Our target is regulator of G-protein signalling 3, isoform 1, or rather the portion of it shown here. The site consists of strands and loops alongside a helix, and the binder is a nanobody of 125 residues. Every structure and binding effect we discuss is computed, and none is an experimental finding.

The target sequence: SMRYRQITIPRGKDGFGFTICCDSPVRVQAVDSGGPAERAGLQQLDTVLQLNERPVEHWKCVELAHEIRSCPSEIILLVWRMVPQVKPGPD

The starting nanobody: QVQLQESGGGLVQPGGSLRLSCAASGFTISDFAPGWFRQAPGKEREFVAASSSNGGSTNYADSVKGRFTISTDNAKNTVYLQMNSLNSGDTAVYYCAAALSFSMRINGEEYYNYWGQGTQVTVSS

Modelled complex:
Amino acid sequence: SMRYRQITIPRGKDGFGFTICCDSPVRVQAVDSGGPAERAGLQQLDTVLQLNERPVEHWKCVELAHEIRSCPSEIILLVWRMVPQVKPGPD
Amino acid sequence: QVQLQESGGGLVQPGGSLRLSCAASGFTISDFAPGWFRQAPGKEREFVAASSSNGGSTNYADSVKGRFTISTDNAKNTVYLQMNSLNSGDTAVYYCAAALSFSMRINGEEYYNYWGQGTQVTVSS
Repeated sequence: SMRYRQITIPRGKDGFGFTICCDSPVRVQAVDSGGPAERAGLQQLDTVLQLNERPVEHWKCVELAHEIRSCPSEIILLVWRMVPQVKPGPD
Repeated sequence: QVQLQESGGGLVQPGGSLRLSCAASGFTISDFAPGWFRQAPGKEREFVAASSSNGGSTNYADSVKGRFTISTDNAKNTVYLQMNSLNSGDTAVYYCAAALSFSMRINGEEYYNYWGQGTQVTVSS
């Protein structure tokens, strides 16, 4: 099932530590091992719905990236996450 | 139509230099973090170099550090790889790539959304 998560990511020396892909809405493609995004709880395949309390689900990916890069110290993401279902089965 | 097109590969003698170009079309390269990868025959594709979207930070594989330089020309929408002091270990197909990243530690293929078709570099001994 899908769950909302609010994730606050501080900017580290090497940035926020994640990469997005240009899905609609934008989705997290990769998260740096040991980086700020990972420590804050961001996960691959999270769908980005808000940036700093602004709805961004209809934004183009480069617009979102530009806004993220402009944030000097931290970002707050609202993401929608698929939680793997444990399939009821023979075991 | 989004495309990355490499050029500038060829045959070069050991110790020589070569500059690869990667022209982006259908998007603005300065919105992305560019990178270069290479694949030698019978080997997995490996990281070579990456740059931040604004060119302010760079990262290189240990095997090329000090010899290769990644750069961009935003007016030409083009990424470059300057390769100096080439040796036979640099023989490979070189790929340009681009990622929409907020990290400088993008040294794996999984970070990159867009890829070129590759250009061959051969260092003959």

We number sequentially along each chain, without an antibody numbering scheme. At the start, the binder's CDR3 lies along the target's Phe16 to Ile20, pairing backbone with backbone. Its Leu100 and Phe102 reach across to the target helix carrying Ala65 and Arg69, while its Ser103, Arg105 and Tyr111 meet the target's Asp32.

## Candidate 1

We begin with lysine in place of Phe32 in CDR1 and tryptophan in place of Ser103 in CDR3, and predicted binding is much weaker than for the starting design. Phe32 only grazes the target, but Ser103 sits against the target's Gly17 and hydrogen-bonds to its Asp32. Tryptophan may be too large for that space, though without a reliable pose we cannot separate the replacements.

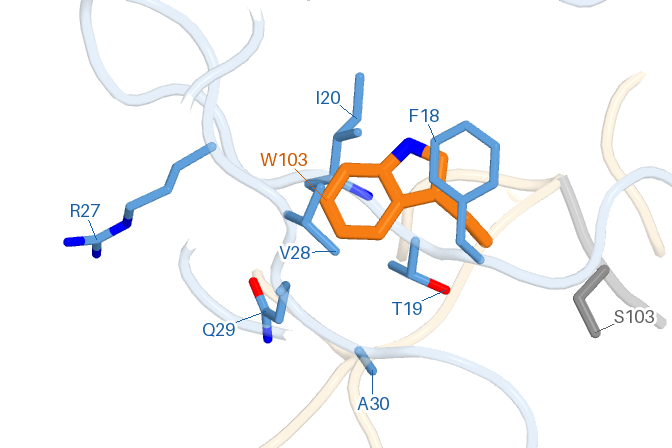
Tryptophan in place of Ser103, laid onto the earlier pose near target Phe18, Thr19 and Ala30, with the old side chain gray, the new one orange and target residues blue. Throughout, dashed lines are the polar contacts of just the one model drawn; some don't hold up in repeat predictions, and the text doesn't count them.

## Candidate 2

The modelled effect of tyrosine in place of Ser101 and isoleucine in place of Asn113, both in CDR3, is strongly detrimental. Ser101 hydrogen-bonds to the target's Thr19 and Phe18 backbone, and Asn113 to its Gln29. No dependable pose emerges, so crowding beside the target strand is only a possibility.

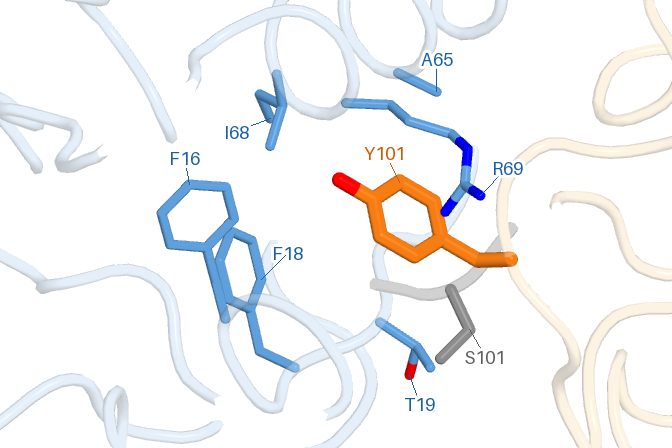
Tyrosine in place of Ser101, with target Phe18, Thr19 and Arg69.

## Candidate 3

For aspartate in place of Ser53 in CDR2 and methionine in place of Tyr111, the model predicts impaired binding. Asp53 gains a salt bridge to the target's Arg69. However, Met111 gives up the tyrosine's packing on target Ala30 and hydrogen bond to target Asp32, and the binder's Arg105 loses its salt bridge to that aspartate. These losses seem to outweigh the gain.

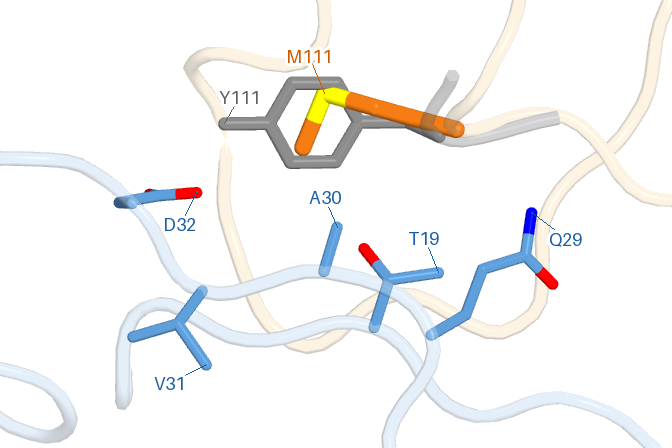
Methionine in place of Tyr111, with target Thr19, Ala30 and Asp32.

## Candidate 4

With leucine in place of Ser101 and methionine in place of Phe102, the expected consequence is greatly weakened binding. Phe102 nestles among the target's Phe16, Phe18, Ile20, Ala65, Ile68 and Arg69. A flexible methionine may fill this largely hydrophobic pocket poorly, or leucine may crowd the strand. The model cannot place this variant with confidence.

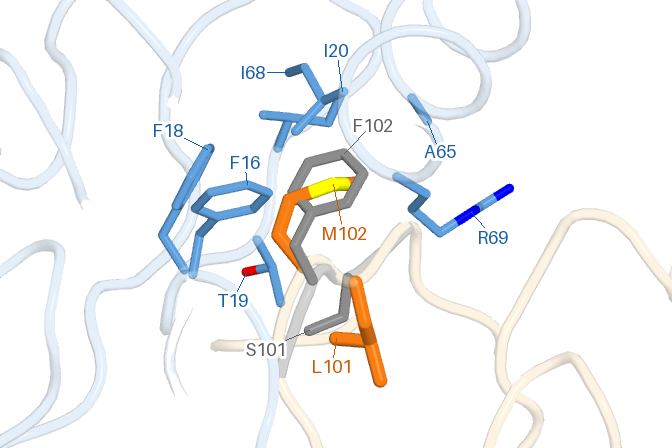
Methionine in place of Phe102 and leucine in place of Ser101, with target Phe16, Phe18, Ile20 and Ile68.

## Candidate 5

Asparagine in place of Ser53 and proline in place of Arg105 are predicted to bind more weakly than the best design so far, still our starting one. Asn53 rests on the target's Arg69, but Pro105 loses the arginine's bonds to target Asp32 and Ser33. The binder's neighboring Ser103 and Met104 lose hydrogen bonds too. Despite new contacts elsewhere, this suggests that proline distorts the loop.

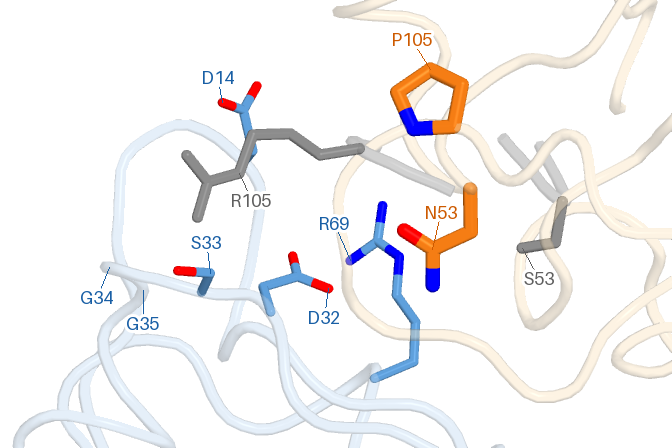
Proline in place of Arg105 and asparagine in place of Ser53, with target Asp14, Asp32, Ser33 and Arg69.

## Candidate 6

The computed effect of glutamate in place of Tyr111 and threonine in place of Tyr112 is highly unfavorable. Tyr112 only brushes the target's Gln29, whereas replacing Tyr111 removes a ring and could put a negative charge beside the target's Asp32. Repulsion is plausible, but there is no trustworthy pose to check it against.

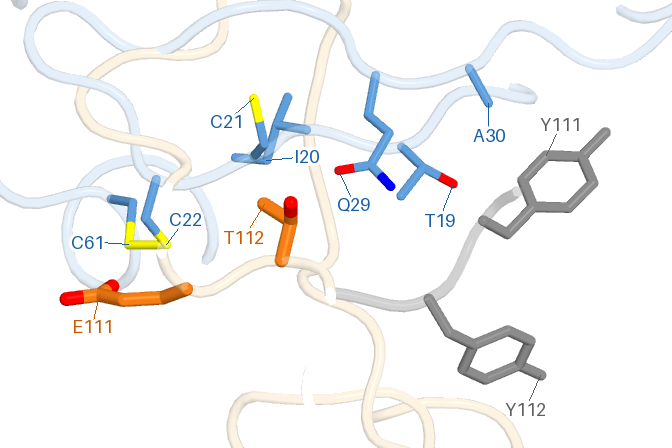
Glutamate in place of Tyr111 and threonine in place of Tyr112, laid onto the earlier pose near target Thr19, Gln29 and Ala30.

## Candidate 7

Given glycine in place of Ser103 and glutamine in place of Arg105, the model reports poorer binding. Glycine has no hydroxyl and glutamine no charge, and both bonds from these positions to the target's Asp32 disappear. The binder's Asp31 gains a salt bridge to target Arg69, which apparently does not compensate.

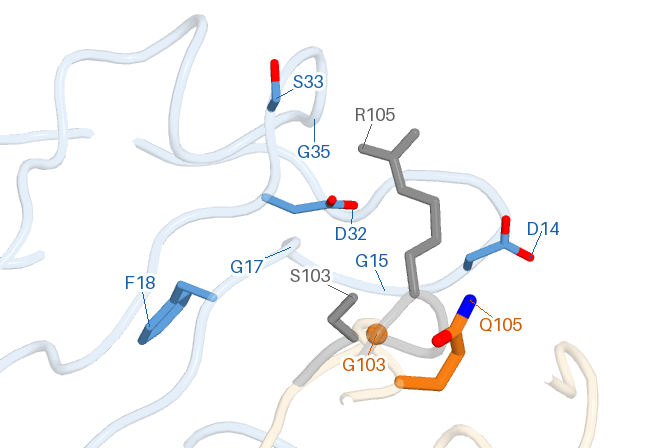
Glycine in place of Ser103 and glutamine in place of Arg105, with target Gly17, Asp32 and Ser33.

## Candidate 8

The predicted consequence of tyrosine in place of Ser53, on its own, is strengthened binding. Serine hardly reaches the target's Arg69, while tyrosine lies against it, and aromatic rings often pair well with arginine. Aspartate and asparagine reached it too, but their companion replacements may have masked any benefit. We carry Tyr53 forward.

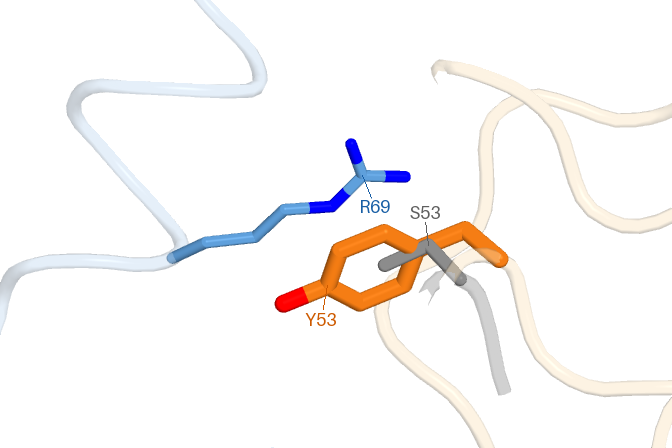
Tyrosine in place of Ser53, with target Arg69.

## Candidate 9

Valine in place of Leu100 and glycine in place of Tyr111 leave predicted binding far below the best design so far. The shorter valine keeps its hold on the target's Ile20 and Cys61 but no longer packs against Ala65. Glycine gives up the packing on target Ala30 and the bond to Asp32. Both probably leave gaps.

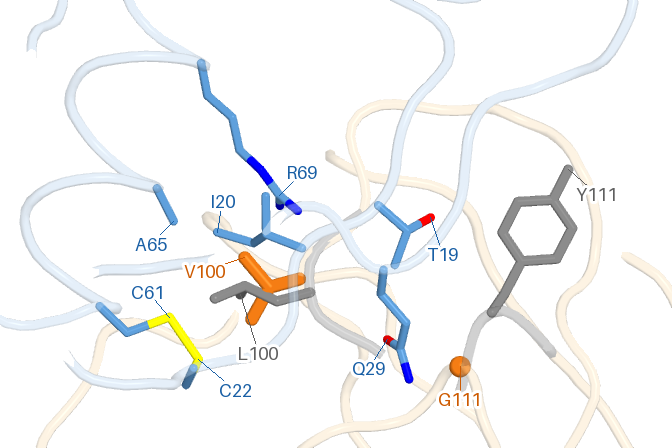
Valine in place of Leu100 and glycine in place of Tyr111, with target Thr19, Ile20, Cys61 and Ala65.

## Candidate 10

The modelled effect of leucine in place of Phe32 and tryptophan in place of Tyr111 is severely detrimental. Phe32 now rests on the target's Val62, a contact leucine does not keep. Tryptophan covers target Thr19 and Ala30 but makes no bond to Asp32, and the binder's Leu100 slips off target Ala65. An aromatic ring at position 111 may not be enough, though either replacement could be responsible.

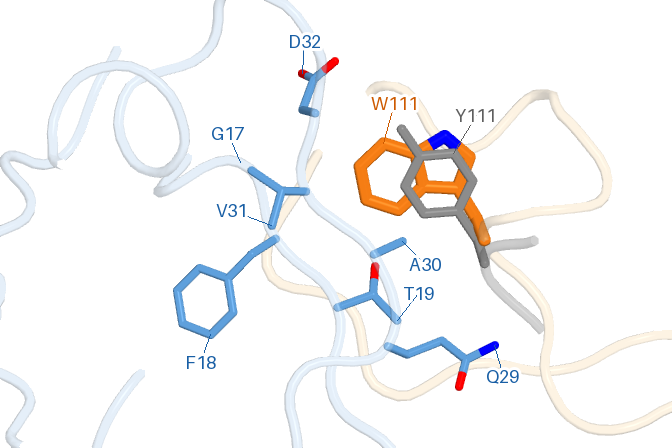
Tryptophan in place of Tyr111, with target Thr19, Ala30 and Asp32.

## Candidate 11

For threonine in place of Ser103 and arginine in place of Glu110, the model predicts improved binding. Threonine keeps the hydrogen bond to the target's Asp32 and adds packing on Phe18 and Asp32. Arg110 retains the backbone bond to target Gln29 and adds a bond to the Val31 backbone. Meanwhile, the binder's Tyr111 takes over from Ser101 in contacting target Thr19. We cannot divide the credit, and both replacements go forward.

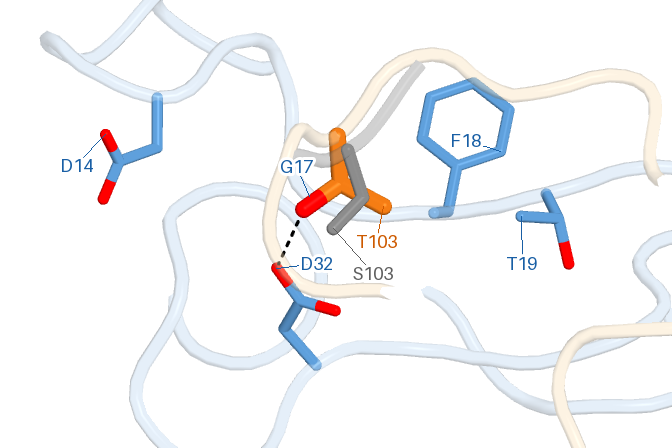
Threonine in place of Ser103, with target Gly17, Phe18 and Asp32.

## Candidate 12

With tyrosine in place of Phe32, the expected consequence is roughly preserved binding. In this design either ring only skims the target near Cys22 and Val62, so the added hydroxyl seems to have little to do. Phe32 stays.

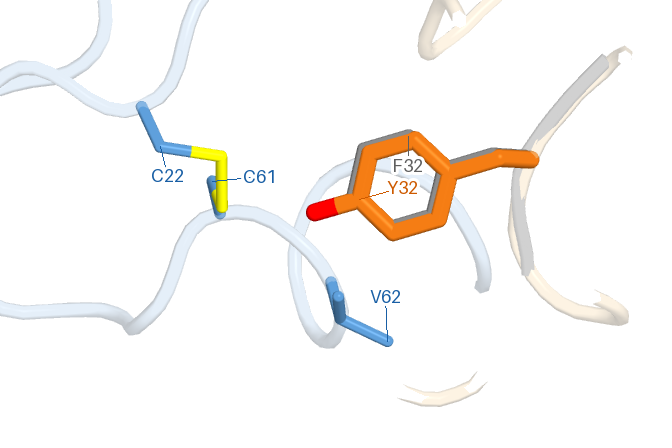
Tyrosine in place of Phe32, with target Cys22, Cys61 and Val62.

## Candidate 13

Lysine in place of Met104 and methionine in place of Asn113 improve predicted binding over the best design so far. Lys104 keeps the same backbone bond and packing with the target's Asp14. Its charge may suit that acidic neighbor, although no salt bridge appears. Met113 extends the packing from target Cys21 to Cys22, perhaps through its longer, flexible side chain. Either could contribute, and we keep both.

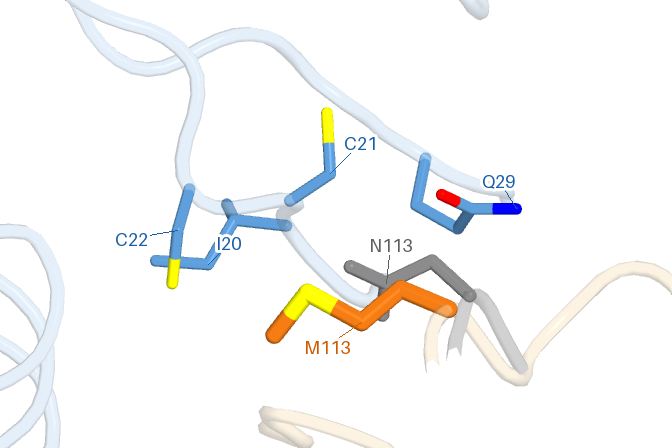
Methionine in place of Asn113, with target Cys21, Cys22 and Gln29.

## Candidate 14

The computed effect of phenylalanine in place of Leu100 is unfavorable. The ring keeps leucine's contacts and also reaches the target's Cys22, Val62 and Arg69, so the contacts alone do not explain the decline. It may simply fit too tightly.

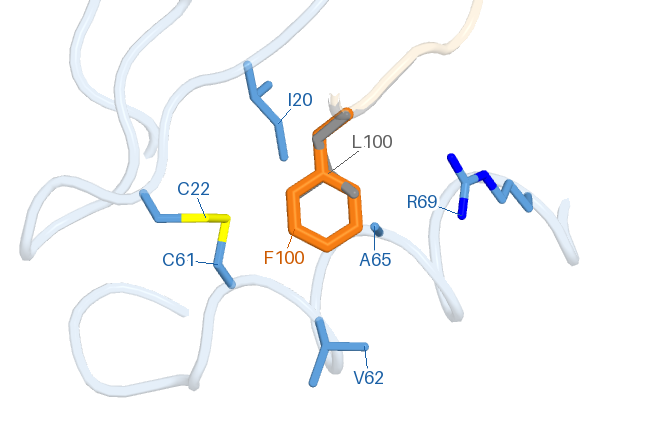
Phenylalanine in place of Leu100, with target Ile20, Cys61, Val62 and Ala65.

## Candidate 15

For tyrosine in place of Phe102, the model predicts badly impaired binding. The residue loses its pocket packing and its backbone bonds to the target's Phe16, Gly17 and Phe18, and the binder's Ser101 lets go of target Arg69. The likely reason is that this hydrophobic pocket offers neither room nor a partner for a hydroxyl.

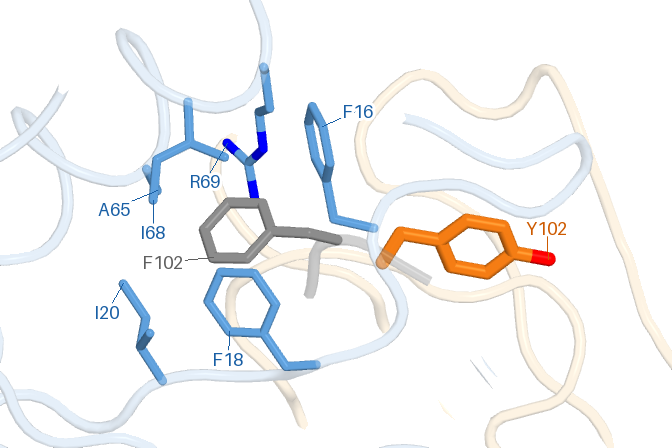
Tyrosine in place of Phe102, with target Phe16, Phe18, Ile20 and Ile68.

## Candidate 16

The predicted consequence of leucine in place of Tyr111 is weakened binding. Leucine still packs on the target's Thr19 and Ala30, but loses the backbone bond to Thr19 and the hold on Asp32, while the binder's Thr103 comes off target Phe18. Every replacement tried here drops the tyrosine's hydroxyl, which suggests that its bond to Asp32 matters.

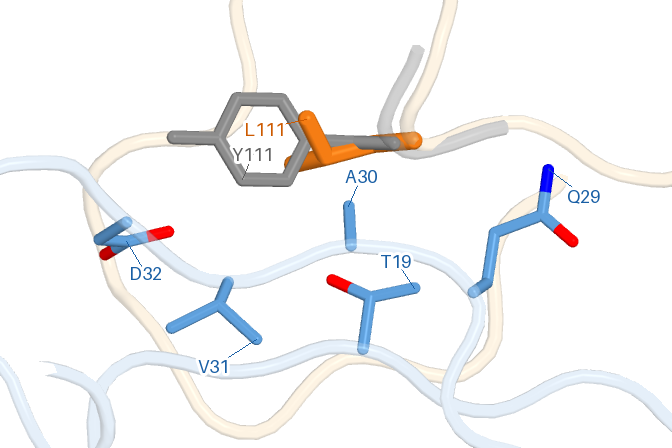
Leucine in place of Tyr111, with target Thr19, Ala30 and Asp32.

## The resulting design

The best design overall is candidate 13, carrying Tyr53, Thr103, Lys104, Arg110 and Met113. Its predicted binding is far better than at the start, and its interface is modelled with confidence.

Its sequence: QVQLQESGGGLVQPGGSLRLSCAASGFTISDFAPGWFRQAPGKEREFVAASSYNGGSTNYADSVKGRFTISTDNAKNTVYLQMNSLNSGDTAVYYCAAALSFTKRINGERYYMYWGQGTQVTVSS

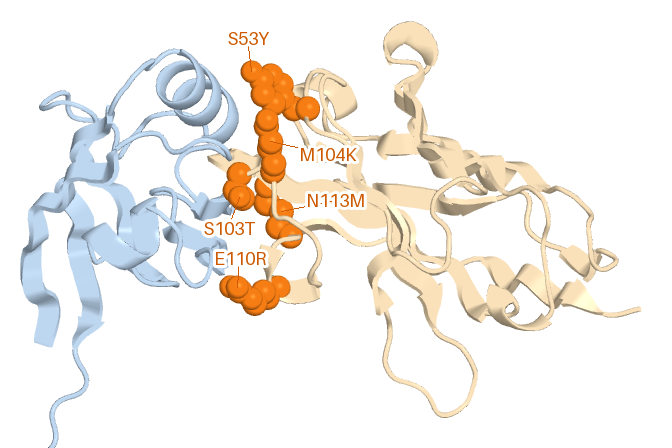
The whole final complex, with the target pale blue, the binder pale orange and side chains that differ from the start as orange spheres.

So what does this target want? The predictions favor a CDR3 that pairs with the target's backbone and sets Phe102 in the hydrophobic pocket, with a medium-sized Leu100 beside it. Around the target's Asp32, they favor hydroxyls from the binder's Thr103 and Tyr111, with Arg105 close by. At the edge, the binder's Asp31 holds the target helix and Tyr53 is a favorable partner for its Arg69. The binder's Lys104, Arg110 and Met113 belong to improved designs too, though like Thr103 they are tested only in pairs.

The predictions argue against a hydroxyl on the ring at binder position 102, a bulkier ring at 100, and giving up Tyr111. With less certainty, since the replacements come paired, they also discourage large side chains at 101, tryptophan or glycine at 103, valine at 100, and losing Arg105 or the aromatic ring at binder position 32.